# Substitutions in a nanobody designed against ADP-ribose pyrophosphatase

The starting design is a 113-residue nanobody that sits mainly on the β-strands of its target, an ADP-ribose pyrophosphatase from Cytophagales. Every structure and binding outcome here comes from prediction, not measurement.

Target sequence: MEKQVEVTVSAIIFNSKHEVLLCQSSKWNNQWVIPGGHVEYSEKLEDALKREVLEETGLNVRDISIASLQESIDSDSFHQPRHMLFIDYFCNTDEVDVQLNDEADRFEWVD

Starting nanobody: DVQLVESGGGLVQPGGSLRLSCAASESISYVPLSAWYRQGPGEQRELVAVIYPGDLKKYADSVKGRFTISRDNAKNMVYLLMSNLRPEDTAVYYCNRGAEIPWGQGTQVTVSS

Modelled complex:
């Protein structure tokens, strides 16, 4: 089996009022999260971000800039090794209508 | 299974300070958003503080100016510095490190003279 580096992207989405979108799912212990997901093979990072945000929220985003890049390498002596990159972005939307898919049941724009 | 371990609670006088810590029982992946919640007697668990990527932080109105959330990604730790504590801050405090990780046992904070 080949080991691989997994890459995820996430979005801090601002609206025109400078509020940030949070999503909540009752099937995930009612925790608040920001949209995101895995980058697919042969997919550019910004394209993955736009795809995940559109799929999860119905929003189109622009002005994408990096907020954070984090790397996680699990100790492999006693565990299945994982090598993860987490790339979190700031972005803006001009749209107001949020259309959640099945990953969340609620959303809020937080001032 | 990963378990979250909250610590740093205790009995403290009004006006006092405490620093809560949130660790995981084993190595966990970074998650973009981390938070602290609290639950008082007979109350529902409420959001207290949130830290977003890029060091953006948000707080409940009841704790603004008194509490500070922070994290150390290298140590995989999340903290809540509580200052100027009031009796109304008495609660069990829980951290959140991602939707798939169950709630921990929490850490009791009791503010009493």
């Amino acid at each position: 089996m080949e080991k691989q580096v997994e890459v995820t992207v996430s979005a801090i989405i601002f609206n025109s009022k400078h509020e940030v979108l949070l999503c909540q799912s009752s099937k995930w212990n009612n925790q608040w999260v920001i949209p995101g997901g895995h980058v697919e093979y042969s997919e550019k990072l910004e394209d993955a971000l736009k795809r995940e945000v559109l799929e999860e929220t119905g929003l189109n985003v622009r002005d994408i800039s990096i907020a954070s890049l984090q790397e996680s390498i699990d100790s492999d002596s006693f565990h299945q090794p994982r090598h993860m990159l987490f790339i979190d972005y700031f972005c803006n939307t001009d749209e107001v209508d949020v259309q959640l898919n099945d990953e969340a049941d609620r959303f809020e724009w937080v001032d | 299974d990963v378990q979250l371990v909250e610590s740093g609670g205790g009995l403290v006088q009004p006006g006092g300070s405490l620093r809560l810590s949130c660790a995981a029982s084993e190595s966990i992946s970074y998650v973009p958003l981390s938070a602290w919640y609290r639950q008082g007697p007979g109350e529902q668990r409420e959001l207290v503080a949130v830290i977003y990527p890029g060091d953006l932080k948000k707080y409940a109105d009841s704790v603004k100016g008194r509490f500070t959330i922070s994290r150390d990604n290298a140590k995989n730790m999340v903290y809540l510095l509580m200052s100027n504590l009031r009796p109304e801050d008495t609660a069990v405090y829980y951290c959140n490190r991602g939707a798939e990780i169950p709630w921990g046992q929490g850490t009791q904070v009791t503010v009493s003279s």

Numbering is sequential along each chain and follows no antibody scheme. Residues belong to the nanobody unless marked as the target's.

In CDR1, Tyr30 hydrogen-bonds to target Asp88, and Pro32 rests on target Ser10 and Ile34. In CDR2, Tyr52 and Pro53 cover a hydrophobic patch formed by target Ile12, Val20, Leu22 and Ile34. In CDR3, Asn96 hydrogen-bonds to target Gln31, while Ala99 and Glu100 lie against target Trp28.

## Mutant 1

The mutant combining Glu26 to Gln, Tyr30 to Leu, Lys58 to Arg and Glu100 to Ile is modelled as a weaker binder than the starting design. No reliable pose emerges. Leucine cannot make Tyr30's hydrogen bond to target Asp88, but any of the four substitutions could be responsible.

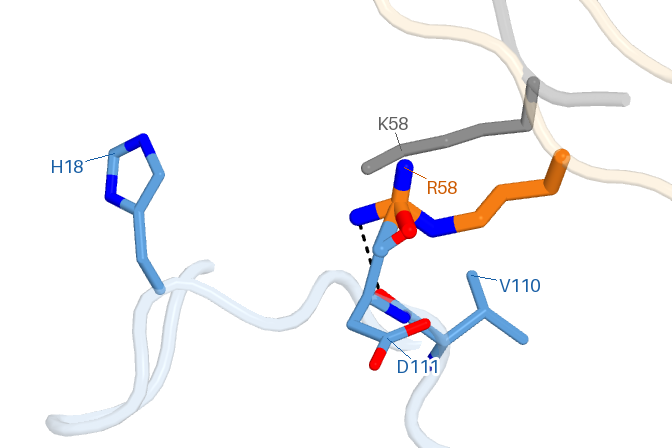
Lys58 to Arg, with the old side chain gray, the new one orange, and target His18, Val110 and Asp111 blue. Only one of the repeated predictions is pictured each time, with dashes for its possible hydrogen bonds; only those that persist from model to model count as bonds in the text.

## Mutant 2

For Asn96 to Gln, predicted affinity is much higher than that of the starting design. This CDR3 residue stays against target Gln31 but trades its hydrogen bond there for one to the backbone of target Trp32. The extra methylene probably lets the amide reach the main chain, a less mobile partner. Tyr52 also gains contact with target Ile12, while Ser29 leaves target Phe86. This mutant becomes the current lead.

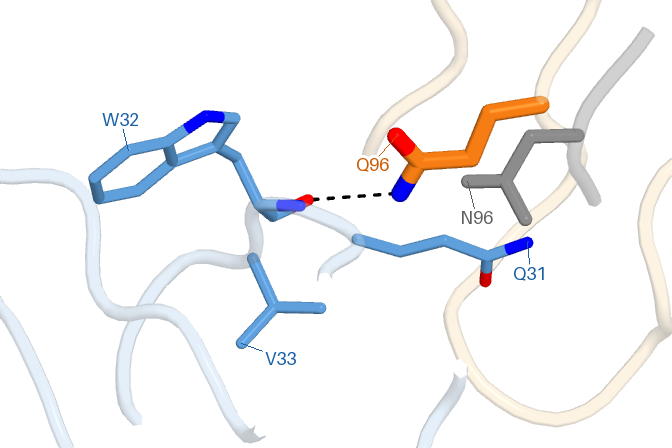
Asn96 to Gln beside target Gln31, Trp32 and Val33.

## Mutant 3

With Pro53 to Trp and Gly54 to Gln introduced, predicted affinity falls sharply, and the nanobody cannot be placed with confidence. In the current lead, Pro53 fits against target Ile12, Ile34 and Asp88. A bulky indole may crowd that site, although the two CDR2 substitutions are not separated here.

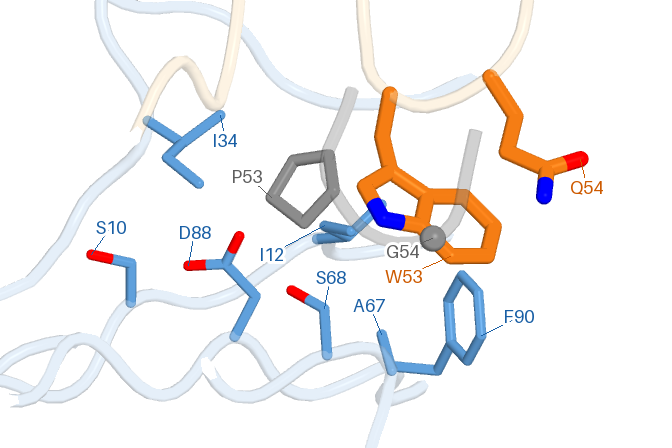
Pro53 to Trp and Gly54 to Gln near target Ile12, Ile34, Ala67 and Asp88.

## Mutant 4

Here Gln96 to Asn and Ala99 to Pro are examined, and predicted binding is greatly diminished. Pro99 keeps contact with target Trp28 and adds target Val33, but Asn96 gives up the backbone hydrogen bond to target Trp32. The reversion is the likelier cause, since it undoes the substitution isolated in mutant 2.

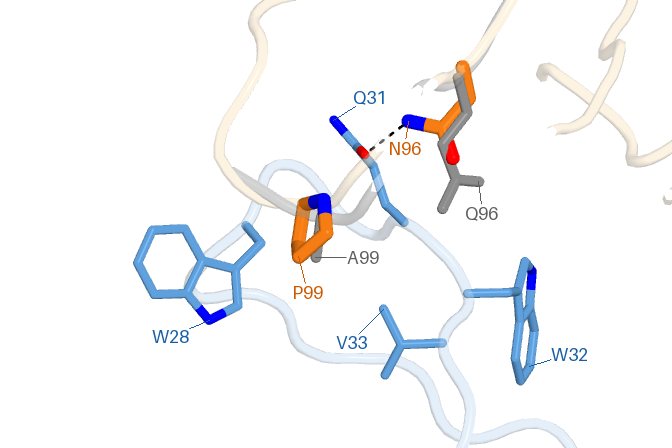
Gln96 to Asn and Ala99 to Pro with target Trp28, Gln31, Trp32 and Val33.

## Mutant 5

Gly98 to Leu with Glu100 to Met strongly destabilizes the modelled complex. Both CDR3 positions only graze target Gln31 beforehand, and neither new hydrophobic side chain finds a surface to cover. Farther off, Pro32 loses target Ser10 and Pro53 loses target Ile34. The local contacts do not explain so large a drop.

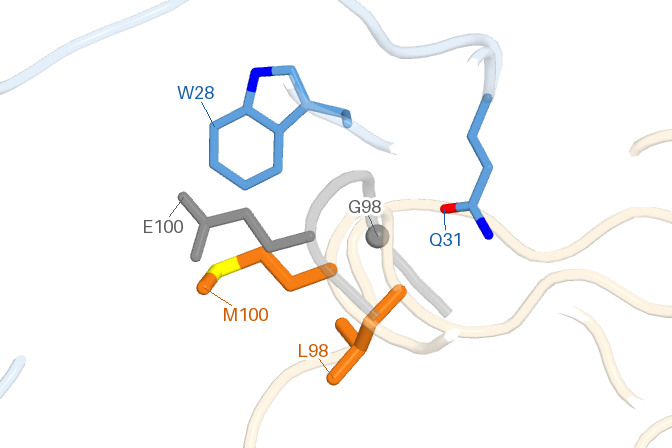
Gly98 to Leu and Glu100 to Met near target Trp28 and Gln31.

## Mutant 6

The Pro32 to Met mutant, modelled with the target, is a much weaker binder. Methionine keeps contact with target Ile34 but not target Ser10, and Pro53 slips off target Ile34. New hydrogen bonds from CDR1 to target Gln70 and Ser72 do not compensate. Replacing a compact ring with a long, flexible chain may reseat the loop unfavorably.

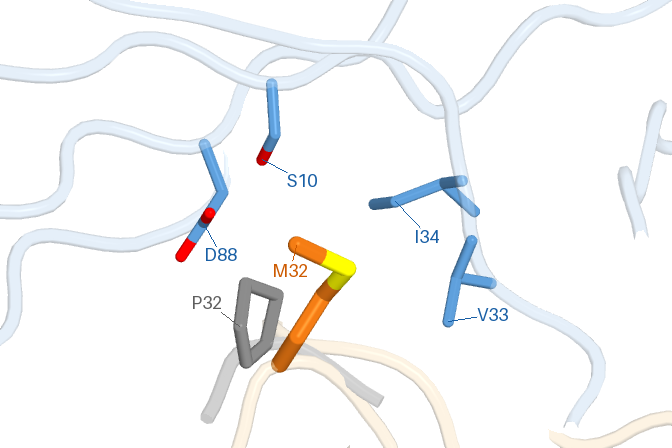
Pro32 to Met among target Ser10, Val33, Ile34 and Asp88.

## Mutant 7

For Tyr30 to Ser, Pro32 to Leu, Leu33 to Trp and Lys58 to Ser, computed affinity is far below the current lead's. The pose is uncertain. Serine removes the ring that lies on target Gln70, Phe86 and Asp88, while positions 32 and 33 gain bulk. Either change could disturb CDR1, but neither is isolated.

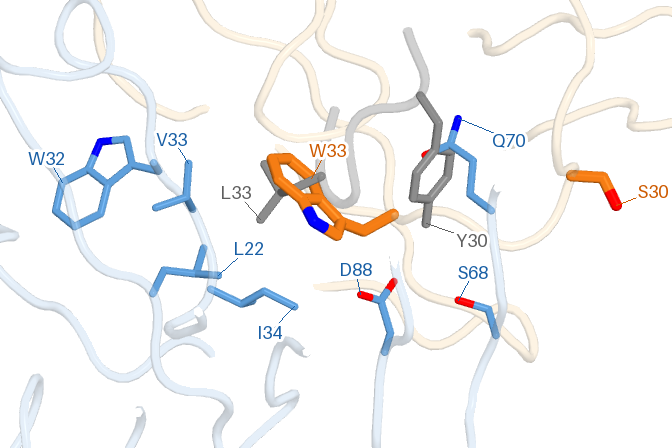
Leu33 to Trp and Tyr30 to Ser with target Val33, Ile34, Gln70 and Asp88.

## Mutant 8

With Gly54 to Glu introduced, predicted affinity drops steeply, and no dependable pose remains. Gly54 lightly brushes target Ala67 and Ser68, and its neighbor Pro53 touches target Asp88. A carboxylate here may be repelled by that aspartate, or be costly to bury near target Phe90.

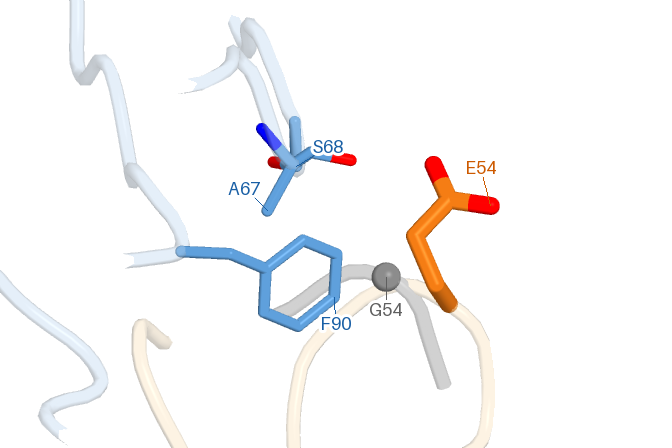
Gly54 to Glu beside target Ala67, Ser68 and Phe90.

## Mutant 9

Here Tyr52 to Phe is paired with Ala99 to Pro, and predicted binding is enhanced. Both positions keep their partners: target Ile12, Val20, Leu22 and Ile34 for Phe52, and target Trp28 for Pro99. Removing a hydroxyl may suit the nonpolar patch, and proline may stiffen CDR3, but their contributions cannot be separated.

Elsewhere, Ser29 gains a hydrogen bond to target Ser72, Lys58 meets target Val110, and Pro32 leaves target Ser10. Both substitutions join Gln96 in the current lead.

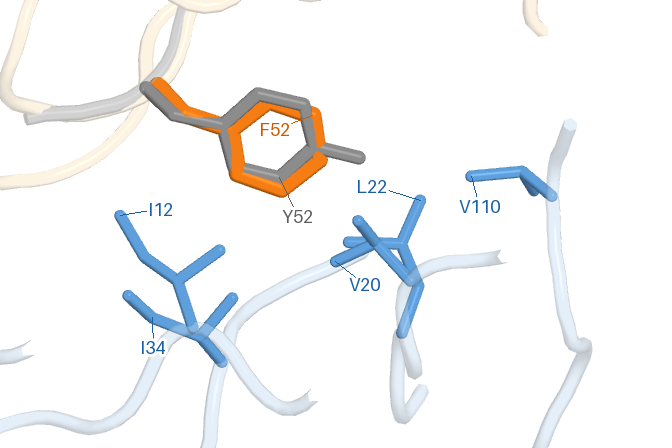
Tyr52 to Phe against target Ile12, Val20, Leu22 and Ile34.

## Mutant 10

Together, Pro32 to Ile, Phe52 to Tyr, Pro53 to Thr and Lys58 to Arg greatly destabilize the predicted complex. Two prolines that touch target Ile34 become β-branched residues, and the hydroxyl returns to the hydrophobic patch. Poorer packing is plausible, but there is no trustworthy pose to show it.

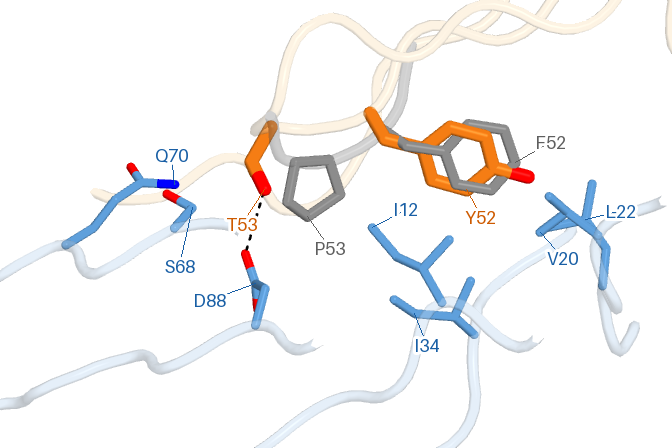
Phe52 to Tyr and Pro53 to Thr with target Ile12, Leu22, Ile34 and Asp88.

## Mutant 11

The mutant carrying Ser29 to Asp, Pro32 to Asn, Gly54 to Ser and Lys58 to Glu is modelled as a weaker binder. Each new residue touches the target, with Ser54 settling on target Ala67. However, Pro53 leaves target Ile12, Ile34 and Asp88, and Glu58 brings a like charge beside target Asp111. Either could contribute to the decline.

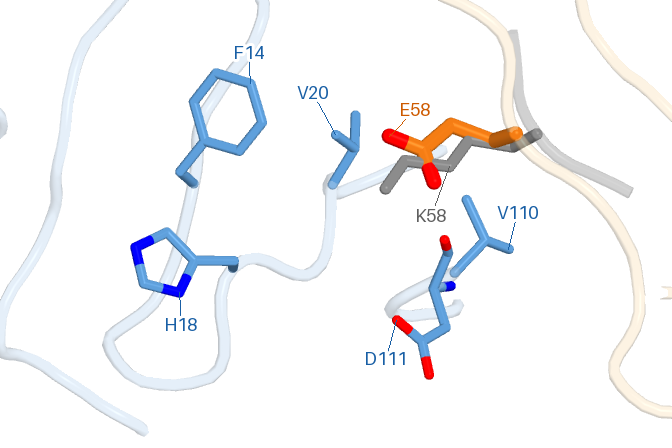
Lys58 to Glu near target Val20, Val110 and Asp111.

## Mutant 12

For Gly54 to Pro, expected affinity is about the same as the current lead's. Pro54 reaches target Phe90, and Pro53 exchanges target Ile34 for target Ser68, while Ser29 loses its hydrogen bond to target Ser72. Gains and losses appear to cancel, so glycine seems dispensable here. The current lead is retained.

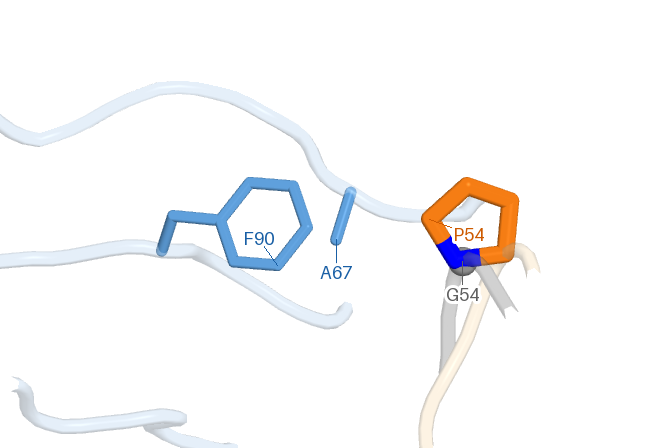
Gly54 to Pro beside target Ala67 and Phe90.

## Mutant 13

With Leu56 to Ile, Gly98 to Ser, Pro99 to Met and Ile101 to Thr introduced, predicted affinity holds roughly steady. Ile56 adds target Phe90 and Met99 adds target Val33. These gains may be offset as positions 98 and 101 lose their backbone hydrogen bonds to target Gln31, and Phe52 and Pro53 leave target Ile34. None of the substitutions is kept.

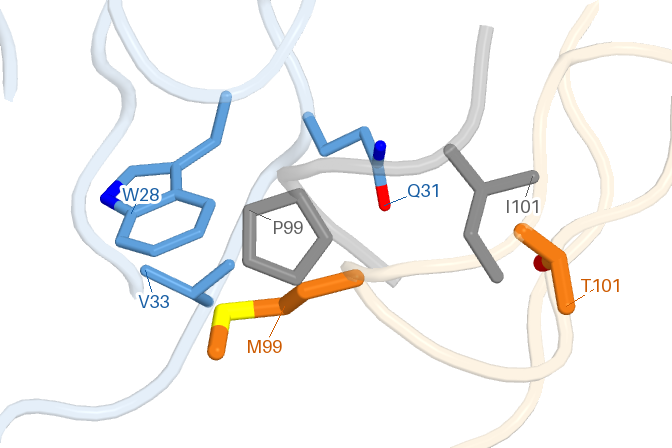
Pro99 to Met and Ile101 to Thr with target Trp28, Gln31 and Val33.

## Mutant 14

Here Phe52 to Trp, Gly54 to Ile, Leu56 to Phe and Pro99 to Leu are examined, and predicted binding is much diminished. All four side chains grow, including those on the hydrophobic patch and target Phe14. Crowding is a reasonable inference, though the pose is too uncertain to locate it.

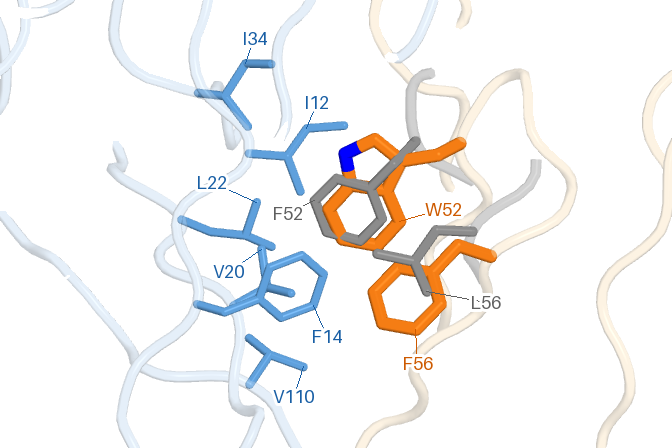
Phe52 to Trp and Leu56 to Phe with target Ile12, Phe14, Val20 and Leu22.

## Mutant 15

Combining Glu26 to Arg, Leu33 to Phe, Pro53 to Gln and Gly98 to Met strongly destabilizes the modelled complex. Phe33 spreads across target Trp32, Val33 and Ile34, but Gln53 abandons proline's partners for target Ala67 and Ser68. Position 26 loses target Phe78, and position 98 loses its backbone hydrogen bond to target Gln31. No single loss can be blamed.

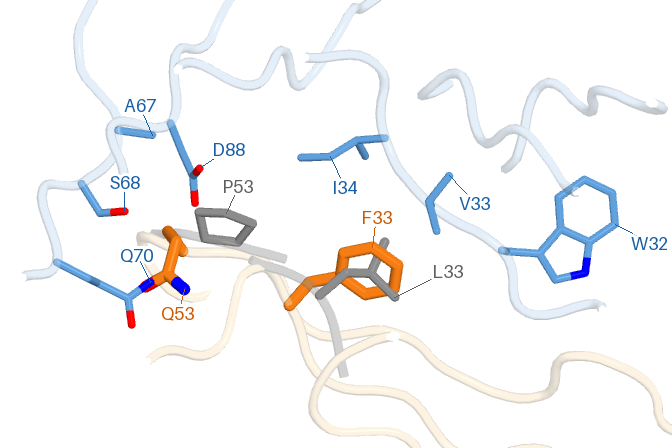
Pro53 to Gln and Leu33 to Phe with target Trp32, Ile34, Ala67 and Ser68.

## Mutant 16

The mutant with Ile28 to Leu, Gly54 to Gln, Tyr59 to His and Glu100 to Gly is modelled as a stronger binder. Gln54 hydrogen-bonds to the backbone of target Ala67 and lies against target Phe90, while the other three make little or no contact. Framework Lys64 also gains a hydrogen bond to the backbone of target Asp111, though Phe52 leaves target Ile34.

Gln54 is a plausible contributor but is not isolated. Its fit suggests that charge, more than size, disfavors glutamate in mutant 8. All four substitutions pass into the current lead.

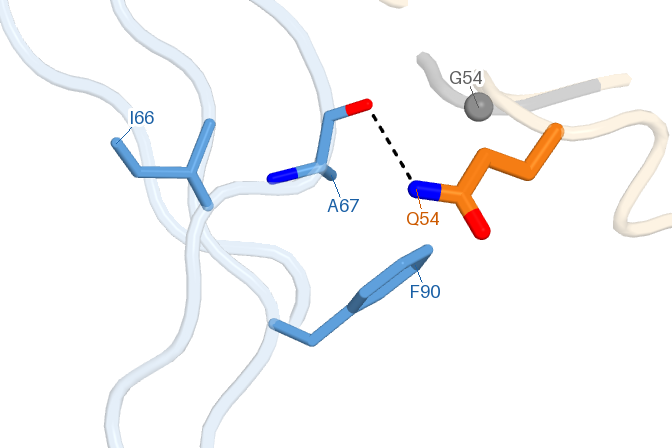
Gly54 to Gln beside target Ile66, Ala67 and Phe90.

## Mutant 17

For Ser29 to Phe, Gln54 to Leu, His59 to Tyr and Gly100 to Asp, predicted affinity is lower than the current lead's. Phe29 covers a broad new surface including target Ile73, Met84 and Phe86. Leu54 retains target Phe90, but its side chain cannot hydrogen-bond to target Ala67. That loss may matter, and the added packing does not rescue the combination.

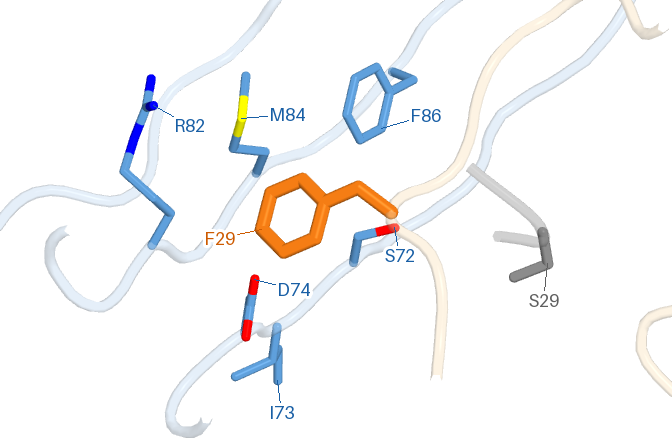
Ser29 to Phe near target Ile73, Met84 and Phe86, with the old binder laid onto the new pose.

## Mutant 18

With Tyr30 to Phe, Pro32 to Asn, Phe52 to Leu and Pro99 to Ser introduced, computed affinity is essentially unchanged. Phe30 stays on target Phe86, and Asn32 adds a hydrogen bond to target Asp88. Leu52 only skims the hydrophobic patch, though Val50 now reaches target Leu22, and Ser99 releases target Trp28. These changes apparently balance, and the current lead stands.

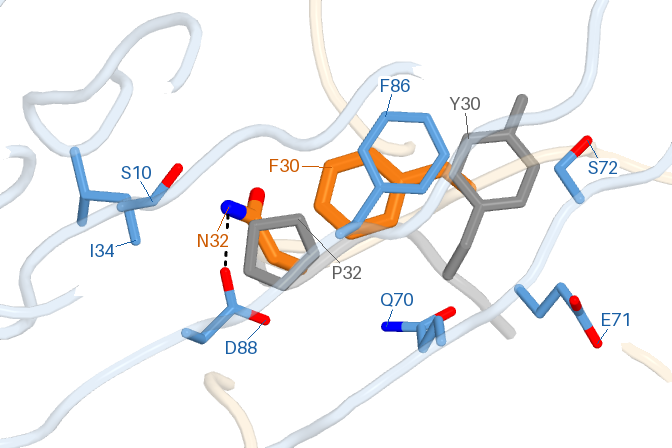
Tyr30 to Phe and Pro32 to Asn with target Ile34, Gln70, Phe86 and Asp88.

## The final design and the target's preferences

The best design overall is mutant 16, which has a confidently modelled interface and is predicted to bind far better than the starting design. It carries Ile28 to Leu, Tyr52 to Phe, Gly54 to Gln, Tyr59 to His, Asn96 to Gln, Ala99 to Pro and Glu100 to Gly.

Final nanobody: DVQLVESGGGLVQPGGSLRLSCAASESLSYVPLSAWYRQGPGEQRELVAVIFPQDLKKHADSVKGRFTISRDNAKNMVYLLMSNLRPEDTAVYYCQRGPGIPWGQGTQVTVSS

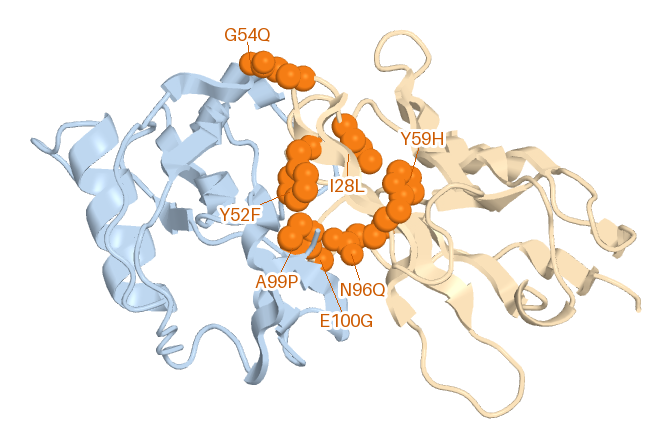
The final complex, with the target pale blue, the nanobody pale orange and the side chains that differ from the start as orange spheres.

The predictions favor neutral amides long enough to reach the target's backbone. Gln96, bonded to target Trp32, is the clearest case and the only gain traced to one substitution. Gln54 appears to play a similar role at target Ala67.

They also favor closely fitting nonpolar side chains: Phe52 on target Ile12, Val20 and Leu22, Pro53 beside it, Leu56 on target Phe14, and Pro99 on target Trp28. Positions 52, 56 and 99 tolerate some alternatives in combination. CDR1 fares best with an aromatic ring at 30 and a compact residue at 32, while Lys58 and Lys64 complement target Asp111.

The predictions disfavor shortening Gln96 to asparagine, methionine at 32 and glutamate at 54. On the weaker evidence of combined substitutions, they also disfavor replacing Pro53 or Lys58, enlarging Leu33, placing bulky residues at 98 and enlarging several CDR2 side chains at once.